Scientist: The target is a SnoaL-like domain-containing protein from Pseudomonadota, and the site spans helices and neighbouring loops. The binder is an antibody Fv, numbered sequentially along each chain.

Target sequence: MTNRSNLDIVRATYEGKSEDNGRNLLAALAPDAEWTEAAGFPYAGTYVGPQAIVENVFQRLGSEWDGYRAAVDRYFVDGDNVVAQGFYHGTYRATGKSFTASFAHVYTLKDGKIVKFEQIVDSAKVWEAMRA

Starting antibody: VH: QITLKESGPTLVKPTQTLTLTCTVSGFDVAFYFMHWIRQPPGKALEWLGVINPSGTTYYNAAFMSRLTITKDNSKNQVVLTMNNMDPVDTATYYCARQSLFSYYLAYWGQGTLVTVSS VL: DIQMTQSPSSLSASVGDRVTITCKASQDILIMLAWYQQKPGKAPKLLIYDARKLETGVPDRFSGSGYGTDFTFTISSLQPEDIATYFCQQEFSLPQTFGQGTKLEIK

In silico complex, binder last:
Amino acid sequence: MTNRSNLDIVRATYEGKSEDNGRNLLAALAPDAEWTEAAGFPYAGTYVGPQAIVENVFQRLGSEWDGYRAAVDRYFVDGDNVVAQGFYHGTYRATGKSFTASFAHVYTLKDGKIVKFEQIVDSAKVWEAMRA
Amino acid sequence: QITLKESGPTLVKPTQTLTLTCTVSGFDVAFYFMHWIRQPPGKALEWLGVINPSGTTYYNAAFMSRLTITKDNSKNQVVLTMNNMDPVDTATYYCARQSLFSYYLAYWGQGTLVTVSS
Amino acid sequence: DIQMTQSPSSLSASVGDRVTITCKASQDILIMLAWYQQKPGKAPKLLIYDARKLETGVPDRFSGSGYGTDFTFTISSLQPEDIATYFCQQEFSLPQTFGQGTKLEIK
């Protein structure tokens, strides 16, 4: 039950409608959650707390990309850690170029809240879409 | 249920300062971009400004010298302050919540009439 | 700032008619355009975002299209409750800017 509860929390951030996924993620984040976008990614950095995550990740992806989504293929669960593995898809609005990039999202949960997120991603594919 | 409600209606004399409070429910204002927009009678909508989740603001250049937007996350409130009111500022004022992902405005308050006259 | 120009400024049509309103942006905004309905004395209501996507609960007689600078809003079969002012808004950048509106009346 407890391990499946962590998995259910993470699945709820991917498997519904986009606005519902976003709301579920915001509800699941700890107030001091550390959200790390991969160092080679266009939006690289560690953002602390839901406010920073919305401003630096969600808003930028939504405003700069058309149809940017994370399609999860499979999950791995080990204690307090959940990994979602899949592919990003999207079109960069300024160039009109589309991409597919593999990712892994590593979540650490405590007491049913996400305290840490780490993105691993094929950043080259993302940058290729952004180049004119 | 998501609701936004502006304080008022308000009668203000020329040169006085307007203060409007938008009280929201059904969501946490700490996580959303919140906008103020006004509509003079019979005229087009005019965007006034926005406050980000972190409290950073961006204002319409036409109003920025006399416009302040603040918020109180603990009260779920966003406050518009506008100095040196003039009769041309008579309008219905709206607060609105932006989408998480883009600049479209999914939820609007009912609006509040602000009348500026001597 | 991105200027949004709507046509026509007013429109009169009969119930059941197809109604078309256009919106032109002063620069390329891709698909980043929203359409709102405002009934007299009421707040604006979002109908369409990202040029063509219907907001939840919006009837499918409403539709949108366009890319770049030229955008179209269509009511496929006008209903009596569609009497309102309609306006576009660019989603592309701050400051947010709106079209001047199109007042729709029933003959």
């Amino acid at each position: 039950m407890t391990n499946r509860s962590n998995l259910d929390i993470v699945r709820a951030t991917y498997e519904g409608k986009s606005e519902d996924n976003g709301r579920n993620l915001l509800a699941a984040l700890a107030p001091d959650a550390e959200w790390t976008e991969a160092a080679g990614f266009p939006y690289a950095g560690t953002y602390v707390g839901p406010q920073a995550i919305v401003e630096n990740v969600f808003q930028r992806l939504g405003s700069e990309w058309d149809g940017y989504r994370a399609a999860v293929d499979r999950y791995f669960v080990d204690g307090d850690n959940v990994v979602a593995q899949g592919f990003y898809h999207g079109t960069y609005r300024a160039t009109g170029k589309s991409f597919t990039a593999s990712f892994a999202h590593v979540y650490t949960l405590k007491d049913g809240k996400i305290v840490k997120f780490e993105q691993i991603v094929d950043s080259a594919k993302v940058w290729e879409a952004m180049r004119a | 249920q998501i609701t936004l409600k502006e304080s008022g209606p308000t009668l203000v004399k020329p040169t006085q300062t307007l203060t409007l409070t938008c009280t929201v429910s059904g969501f946490d204002v700490a996580f959303y971009f919140m906008h103020w927009i006004r509509q003079p009678p019979g005229k087009a909508l005019e965007w006034l400004g926005v406050i980000n989740p972190s409290g950073t603001t961006y204002y319409n250049a036409a109003f920025m010298s006399r416009l302040t937007i603040t918020k109180d996350n603990s009260k779920n409130q966003v406050v518009l302050t506008m100095n040196n009111m003039d009769p041309v500022d008579t309008a219905t004022y709206y607060c609105a919540r932006q989408s998480l992902f883009s600049y479209y405005l999914a939820y609007w308050g009912q609006g509040t009439l602000v009348t500026v006259s001597s | 700032d991105i200027q949004m120009t709507q046509s026509p400024s007013s429109l009169s049509a009969s119930v059941g008619d197809r109604v078309t309103i256009t919106c032109k942006a002063s620069q390329d905004i891709l698909i980043m355009l929203a359409w709102y309905q405002q009934k007299p004395g009421k707040a604006p209501k979002l109908l369409i975002y990202d040029a063509r996507k219907l907001e939840t609960g919006v009837p499918d007689r409403f539709s949108g299209s366009g890319y770049g600078t030229d955008f179209t809003f269509t009511i496929s079969s006008l209903q009596p409750e569609d009497i309102a002012t309609y306006f576009c808004q660019q989603e592309f950048s701050l400051p947010q800017t709106f079209g001047q509106g199109t007042k729709l009346e029933i003959k």

Colleague: All structures and binding outcomes here come from computation, not measurement.

Scientist: What happens with tyrosine in place of heavy-chain Phe33, in CDR-H1?

Colleague: The starting antibody has no reliable placement, so the phenylalanine's contacts are unknown. The mutation is predicted to strengthen binding, and this variant becomes the current lead. Tyrosine rests against target Glu55 and Gln59, polar neighbours that may suit its added hydroxyl.

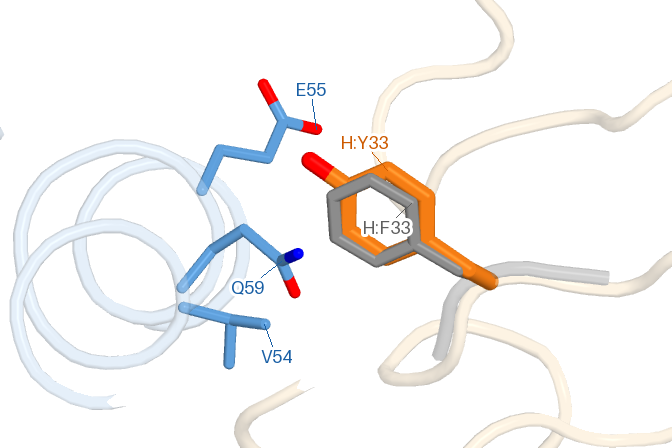
Tyrosine (orange) in place of heavy-chain Phe33 (gray), with target Val54, Glu55 and Gln59 (blue). Dashes in these pictures mark polar contacts in a single prediction; the description keeps to bonds found in a majority of the models.

Scientist: And lysine in place of heavy-chain Tyr103, in CDR-H3?

Colleague: The tyrosine only grazes target Gln59. Predicted affinity is much higher, so lysine is carried forward. It merely brushes target Gln59 and Ser63, but elsewhere heavy-chain Phe31 meets target Leu26, heavy-chain Arg97 forms a salt bridge with target Glu19, and the heavy-chain Ser99 backbone bonds to target Gln59. Backbone bonds to target Gln51 are lost. Removing the ring may let the loops settle differently.

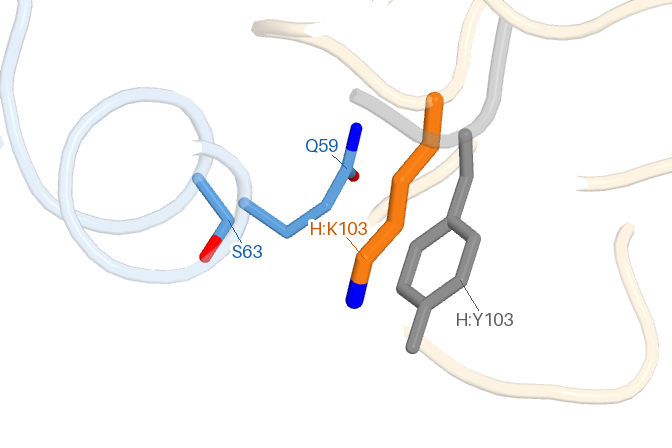
Lysine in place of heavy-chain Tyr103, with target Gln59 and Ser63.

Scientist: What about glutamine in place of light-chain Thr56, in CDR-L2?

Colleague: Threonine makes glancing contact with target Lys17. Predicted binding is essentially unchanged, and the current lead stays. Glutamine finds no lasting partner, suggesting this position contributes little.

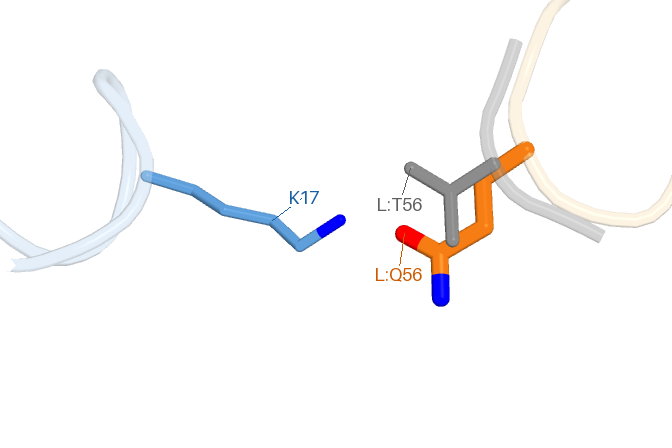
Glutamine in place of light-chain Thr56, with target Lys17.

Scientist: How does threonine fare in place of heavy-chain Pro53, in CDR-H2?

Colleague: Proline lies against Gln51, Val54 and Glu55 on a target helix. The variant is predicted to bind more weakly. Threonine hydrogen-bonds to the target Gln51 backbone but gives up packing against target Glu55. Proline's rigid ring probably fits this surface better.

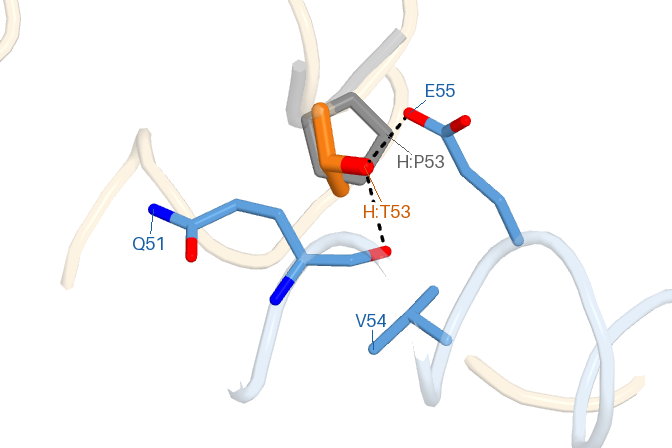
Threonine in place of heavy-chain Pro53, with target Gln51, Val54 and Glu55.

Scientist: And serine in place of light-chain Met32, in CDR-L1?

Colleague: Methionine leans on target Ser63 and Arg93. This variant is predicted to bind far more tightly and becomes the current lead. Serine hardly reaches target Arg93, but light-chain Ile31 now packs against that arginine and light-chain Glu91 forms a salt bridge with it. The smaller side chain seems to make room for these partners.

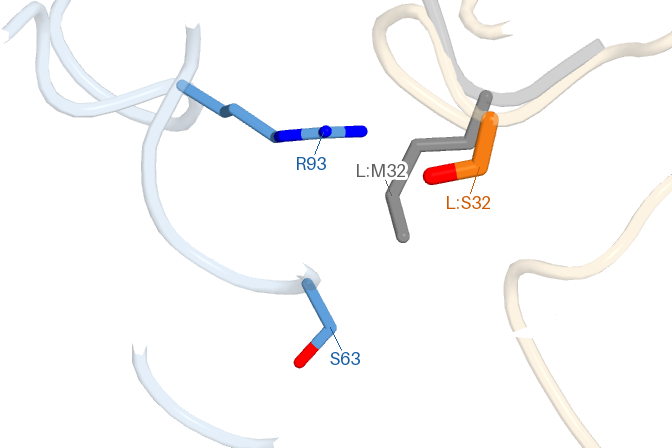
Serine in place of light-chain Met32, with target Ser63 and Arg93.

Scientist: What does serine do in place of heavy-chain Tyr33?

Colleague: The ring sits against target Glu55 and Gln59. Replacing it is predicted to weaken binding greatly. Serine hydrogen-bonds to target Gln59, but heavy-chain Gln98, Ser99 and Leu100 all lose their bonds to that residue. Tyrosine may hold the glutamine in position for CDR-H3.

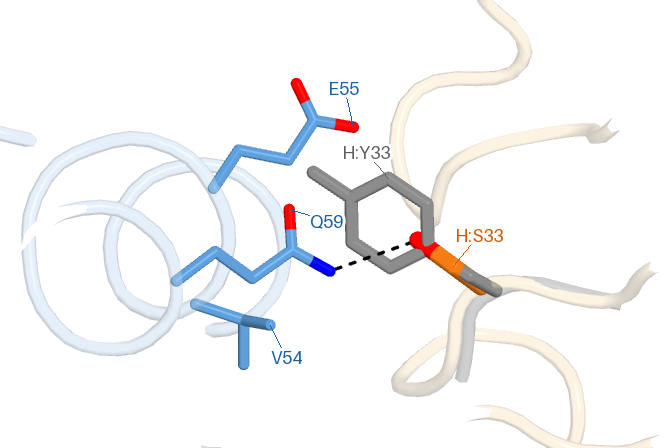
Serine in place of heavy-chain Tyr33, with target Val54, Glu55 and Gln59.

Scientist: Suppose we have arginine in place of heavy-chain Ser54, plus aspartate in place of light-chain Lys53?

Colleague: The CDR-H2 serine bonds to target Glu55 through both backbone and hydroxyl, and the CDR-L2 lysine forms a salt bridge with target Asp66. Predicted affinity is much lower. Arginine pairs with target Glu55, but the antibody shifts, heavy-chain Tyr33 and Pro53 lose packing contacts, and aspartate has no stable partner. Arginine's bulk, repulsion between the aspartates, or both could be responsible.

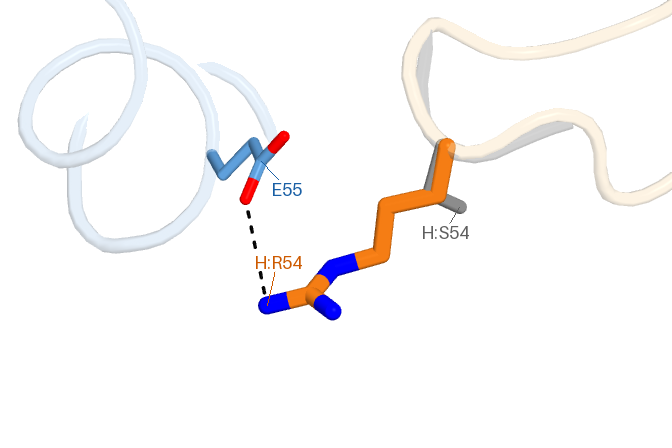
Arginine in place of heavy-chain Ser54, with target Glu55 and the earlier binder overlaid on the variant's pose.

Scientist: What about methionine in place of heavy-chain Phe31, with tyrosine in place of heavy-chain Leu100?

Colleague: The CDR-H1 phenylalanine contacts target Leu26, Pro50 and Gln51. The CDR-H3 leucine nestles against target Gly22, Leu26 and Val54, while its backbone bonds to target Glu19 and Gln59. The variant is predicted to bind far worse and cannot be placed reliably. Tyrosine may be too large or polar for that hydrophobic patch, though the two effects cannot be separated.

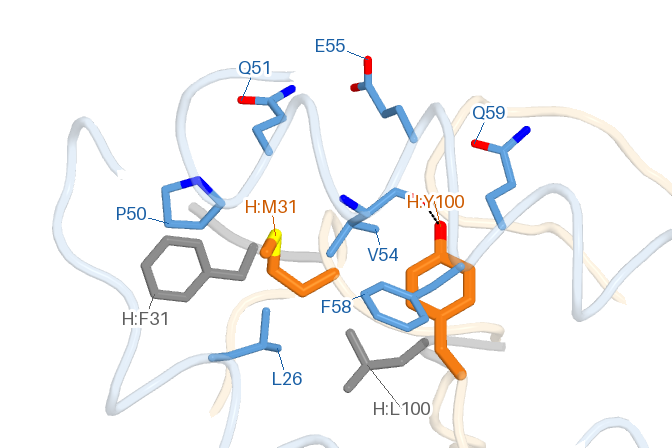
Methionine and tyrosine in place of heavy-chain Phe31 and Leu100, respectively, with target Leu26, Pro50, Gln51, Val54, Glu55, Phe58 and Gln59.

Scientist: And leucine in place of heavy-chain Ser54?

Colleague: That is the serine hydrogen-bonded to target Glu55. The mutation is predicted to be very harmful, leaving no dependable binding orientation. Leucine, like arginine, is bulky and lacks a hydroxyl, so the position probably needs a small hydrogen-bond donor.

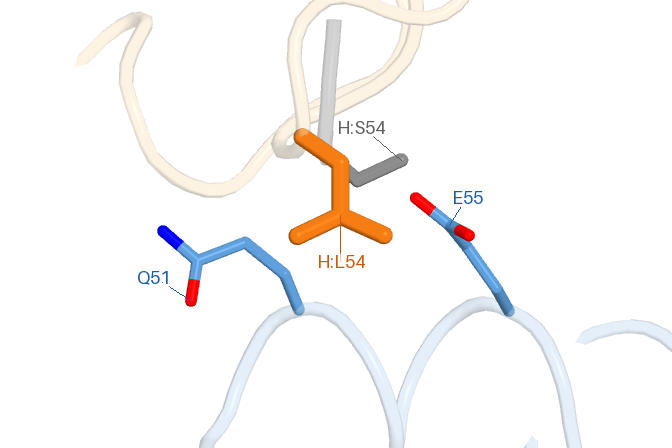
Leucine in place of heavy-chain Ser54, overlaid on the earlier pose, with target Gln51 and Glu55.

Scientist: How about leucine in place of heavy-chain Phe31?

Colleague: The ring spans target Leu26, Pro50 and Gln51. Predicted affinity is about level, so the current lead stands. Leucine keeps only target Leu26, while the backbones of heavy-chain Ala30 and Pro53 gain bonds to target Gln51, perhaps offsetting the lost packing.

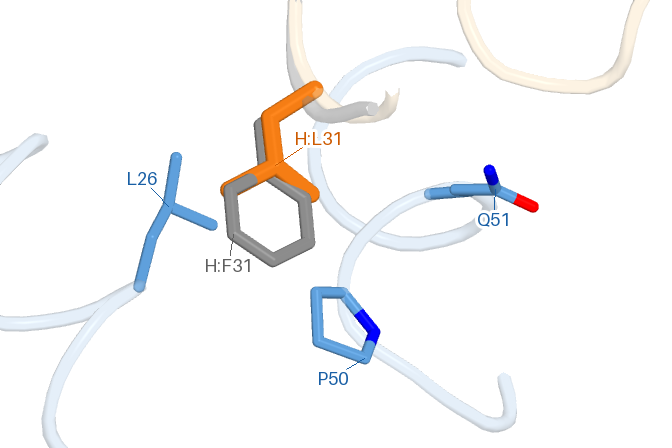
Leucine in place of heavy-chain Phe31, with target Leu26, Pro50 and Gln51.

Scientist: What follows from glutamine in place of heavy-chain Tyr33 and tyrosine in place of light-chain Ile31?

Colleague: The existing tyrosine touches target Glu55 and Gln59, and the CDR-L1 isoleucine touches target Asp66 and Arg93. Together the mutations are predicted to weaken binding sharply, and the complex is too uncertain to read contacts from. Losing the ring is a plausible cause, given the serine variant there, but added light-chain bulk may also matter.

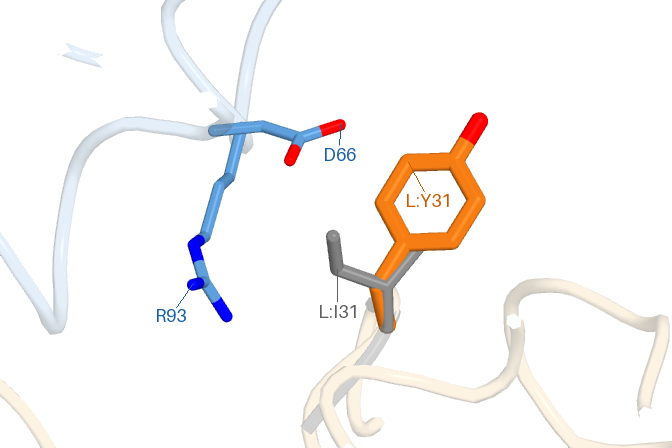
Tyrosine in place of light-chain Ile31, overlaid on the earlier pose, with target Asp66 and Arg93.

Scientist: And tyrosine in place of heavy-chain Phe31?

Colleague: Phenylalanine again starts against target Leu26, Pro50 and Gln51. The mutation is predicted to be harmless but no real gain, and is not kept. Tyrosine preserves those contacts, and nearby backbone bonds to target Gln51 appear. There seems to be room for the hydroxyl but little use for it.

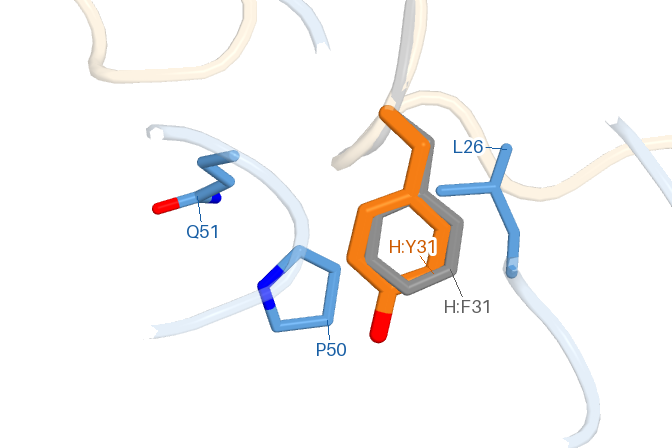
Tyrosine in place of heavy-chain Phe31, with target Leu26, Pro50 and Gln51.

Scientist: What about histidine in place of heavy-chain Leu100?

Colleague: Leucine covers target Gly22, Leu26 and Val54. The variant is predicted to bind much more weakly, with no trustworthy placement. A flat, polar ring probably suits this hydrophobic patch poorly, which also fits the earlier variant carrying tyrosine here.

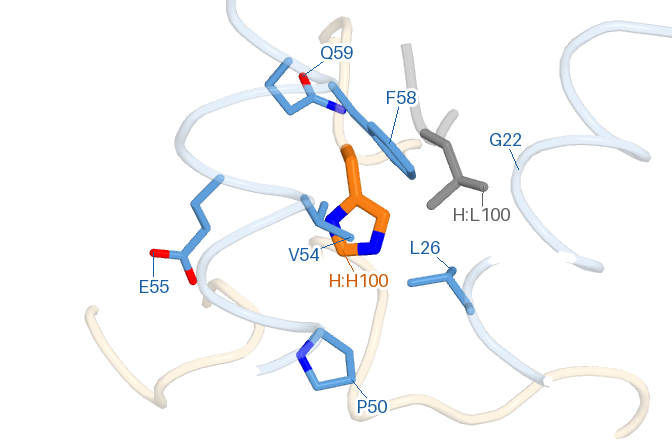
Histidine in place of heavy-chain Leu100, with target Gly22, Leu26, Pro50, Val54, Glu55, Phe58 and Gln59.

Scientist: And serine in place of heavy-chain Arg97, with glycine in place of light-chain Asp50?

Colleague: In the current lead, the CDR-H3 arginine only skims target Glu19. The CDR-L2 aspartate forms a salt bridge with target Arg93, though it lies near the like-charged target Asp66. Predicted affinity is lower. Neither replacement holds a target contact, and heavy-chain Leu100 slips off target Val54. Heavy-chain Tyr32 gains bonds to target Glu19 and Arg23. The lost salt bridge may outweigh these, but either mutation could contribute.

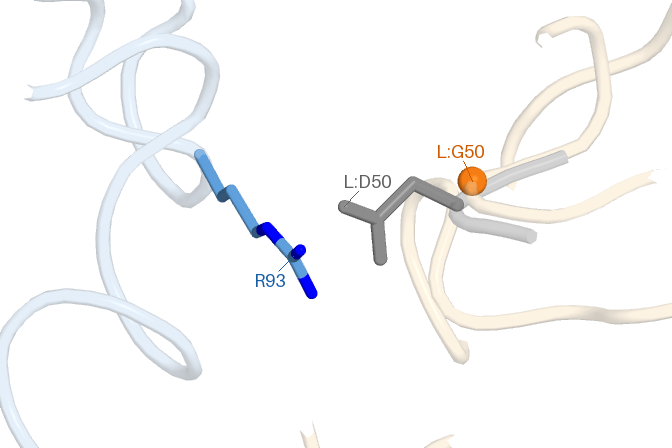
Glycine in place of light-chain Asp50, with target Arg93.

Scientist: What about serine in place of heavy-chain Asn52, with glycine in place of heavy-chain Ser102?

Colleague: The CDR-H2 asparagine scarcely meets target Glu55, and the CDR-H3 serine just grazes target Gln59. The pair is predicted to be helpful and joins the current lead. The new serine hydrogen-bonds to target Glu55, and the glycine backbone to target Gln59. The heavy-chain Phe101 backbone also bonds to target Glu19, while target Arg93 trades its salt bridge with light-chain Glu91 for hydrogen bonds with light-chain Ser32 and Tyr67. Smaller residues may let the loops approach more closely, though neither mutation can be credited alone.

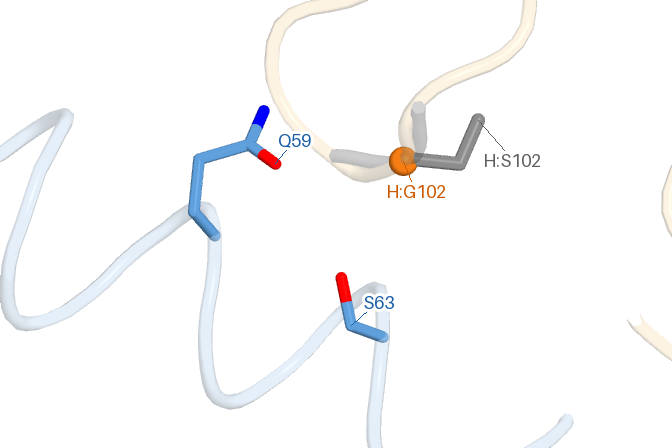
Glycine in place of heavy-chain Ser102, with target Gln59 and Ser63.

Scientist: Which design comes out best overall?

Colleague: The one combining heavy-chain Tyr33, Ser52, Gly102 and Lys103 with light-chain Ser32. It is predicted to bind far better than the start, with a confidently modelled interface.

Its sequence: VH: QITLKESGPTLVKPTQTLTLTCTVSGFDVAFYYMHWIRQPPGKALEWLGVISPSGTTYYNAAFMSRLTITKDNSKNQVVLTMNNMDPVDTATYYCARQSLFGKYLAYWGQGTLVTVSS VL: DIQMTQSPSSLSASVGDRVTITCKASQDILISLAWYQQKPGKAPKLLIYDARKLETGVPDRFSGSGYGTDFTFTISSLQPEDIATYFCQQEFSLPQTFGQGTKLEIK

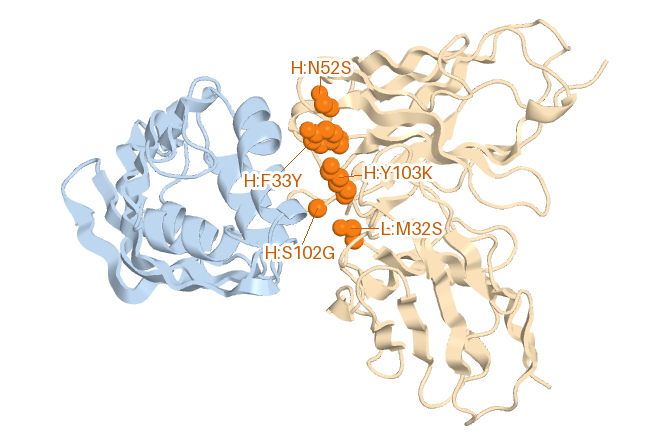
The whole final complex, with the target pale blue, the binder pale orange and side chains that differ from the start as orange spheres.

Scientist: So what does this target want from a binder?

Colleague: The predictions favor hydrophobic side chains against the target helices, with heavy-chain Leu100 on target Gly22, Leu26, Val54 and Phe58, and heavy-chain Phe101 alongside. Around target Glu55 and Gln59, they favor heavy-chain Tyr33, a rigid heavy-chain Pro53 flanked by serines, and a CDR-H3 backbone close enough to hydrogen-bond. At the target loops, they favor a small light-chain residue 32 and apparently complementary charges, with light-chain Asp50 facing target Arg93 and light-chain Arg52 and Lys53 facing target Asp66. Heavy-chain position 31 accepts phenylalanine, leucine or tyrosine.

The predictions argue against polar rings at heavy-chain 100, bulk at heavy-chain 54 or light-chain 32, and tyrosine at heavy-chain 103. They also disfavor trading the packing of heavy-chain Tyr33 or Pro53 for a new hydrogen bond.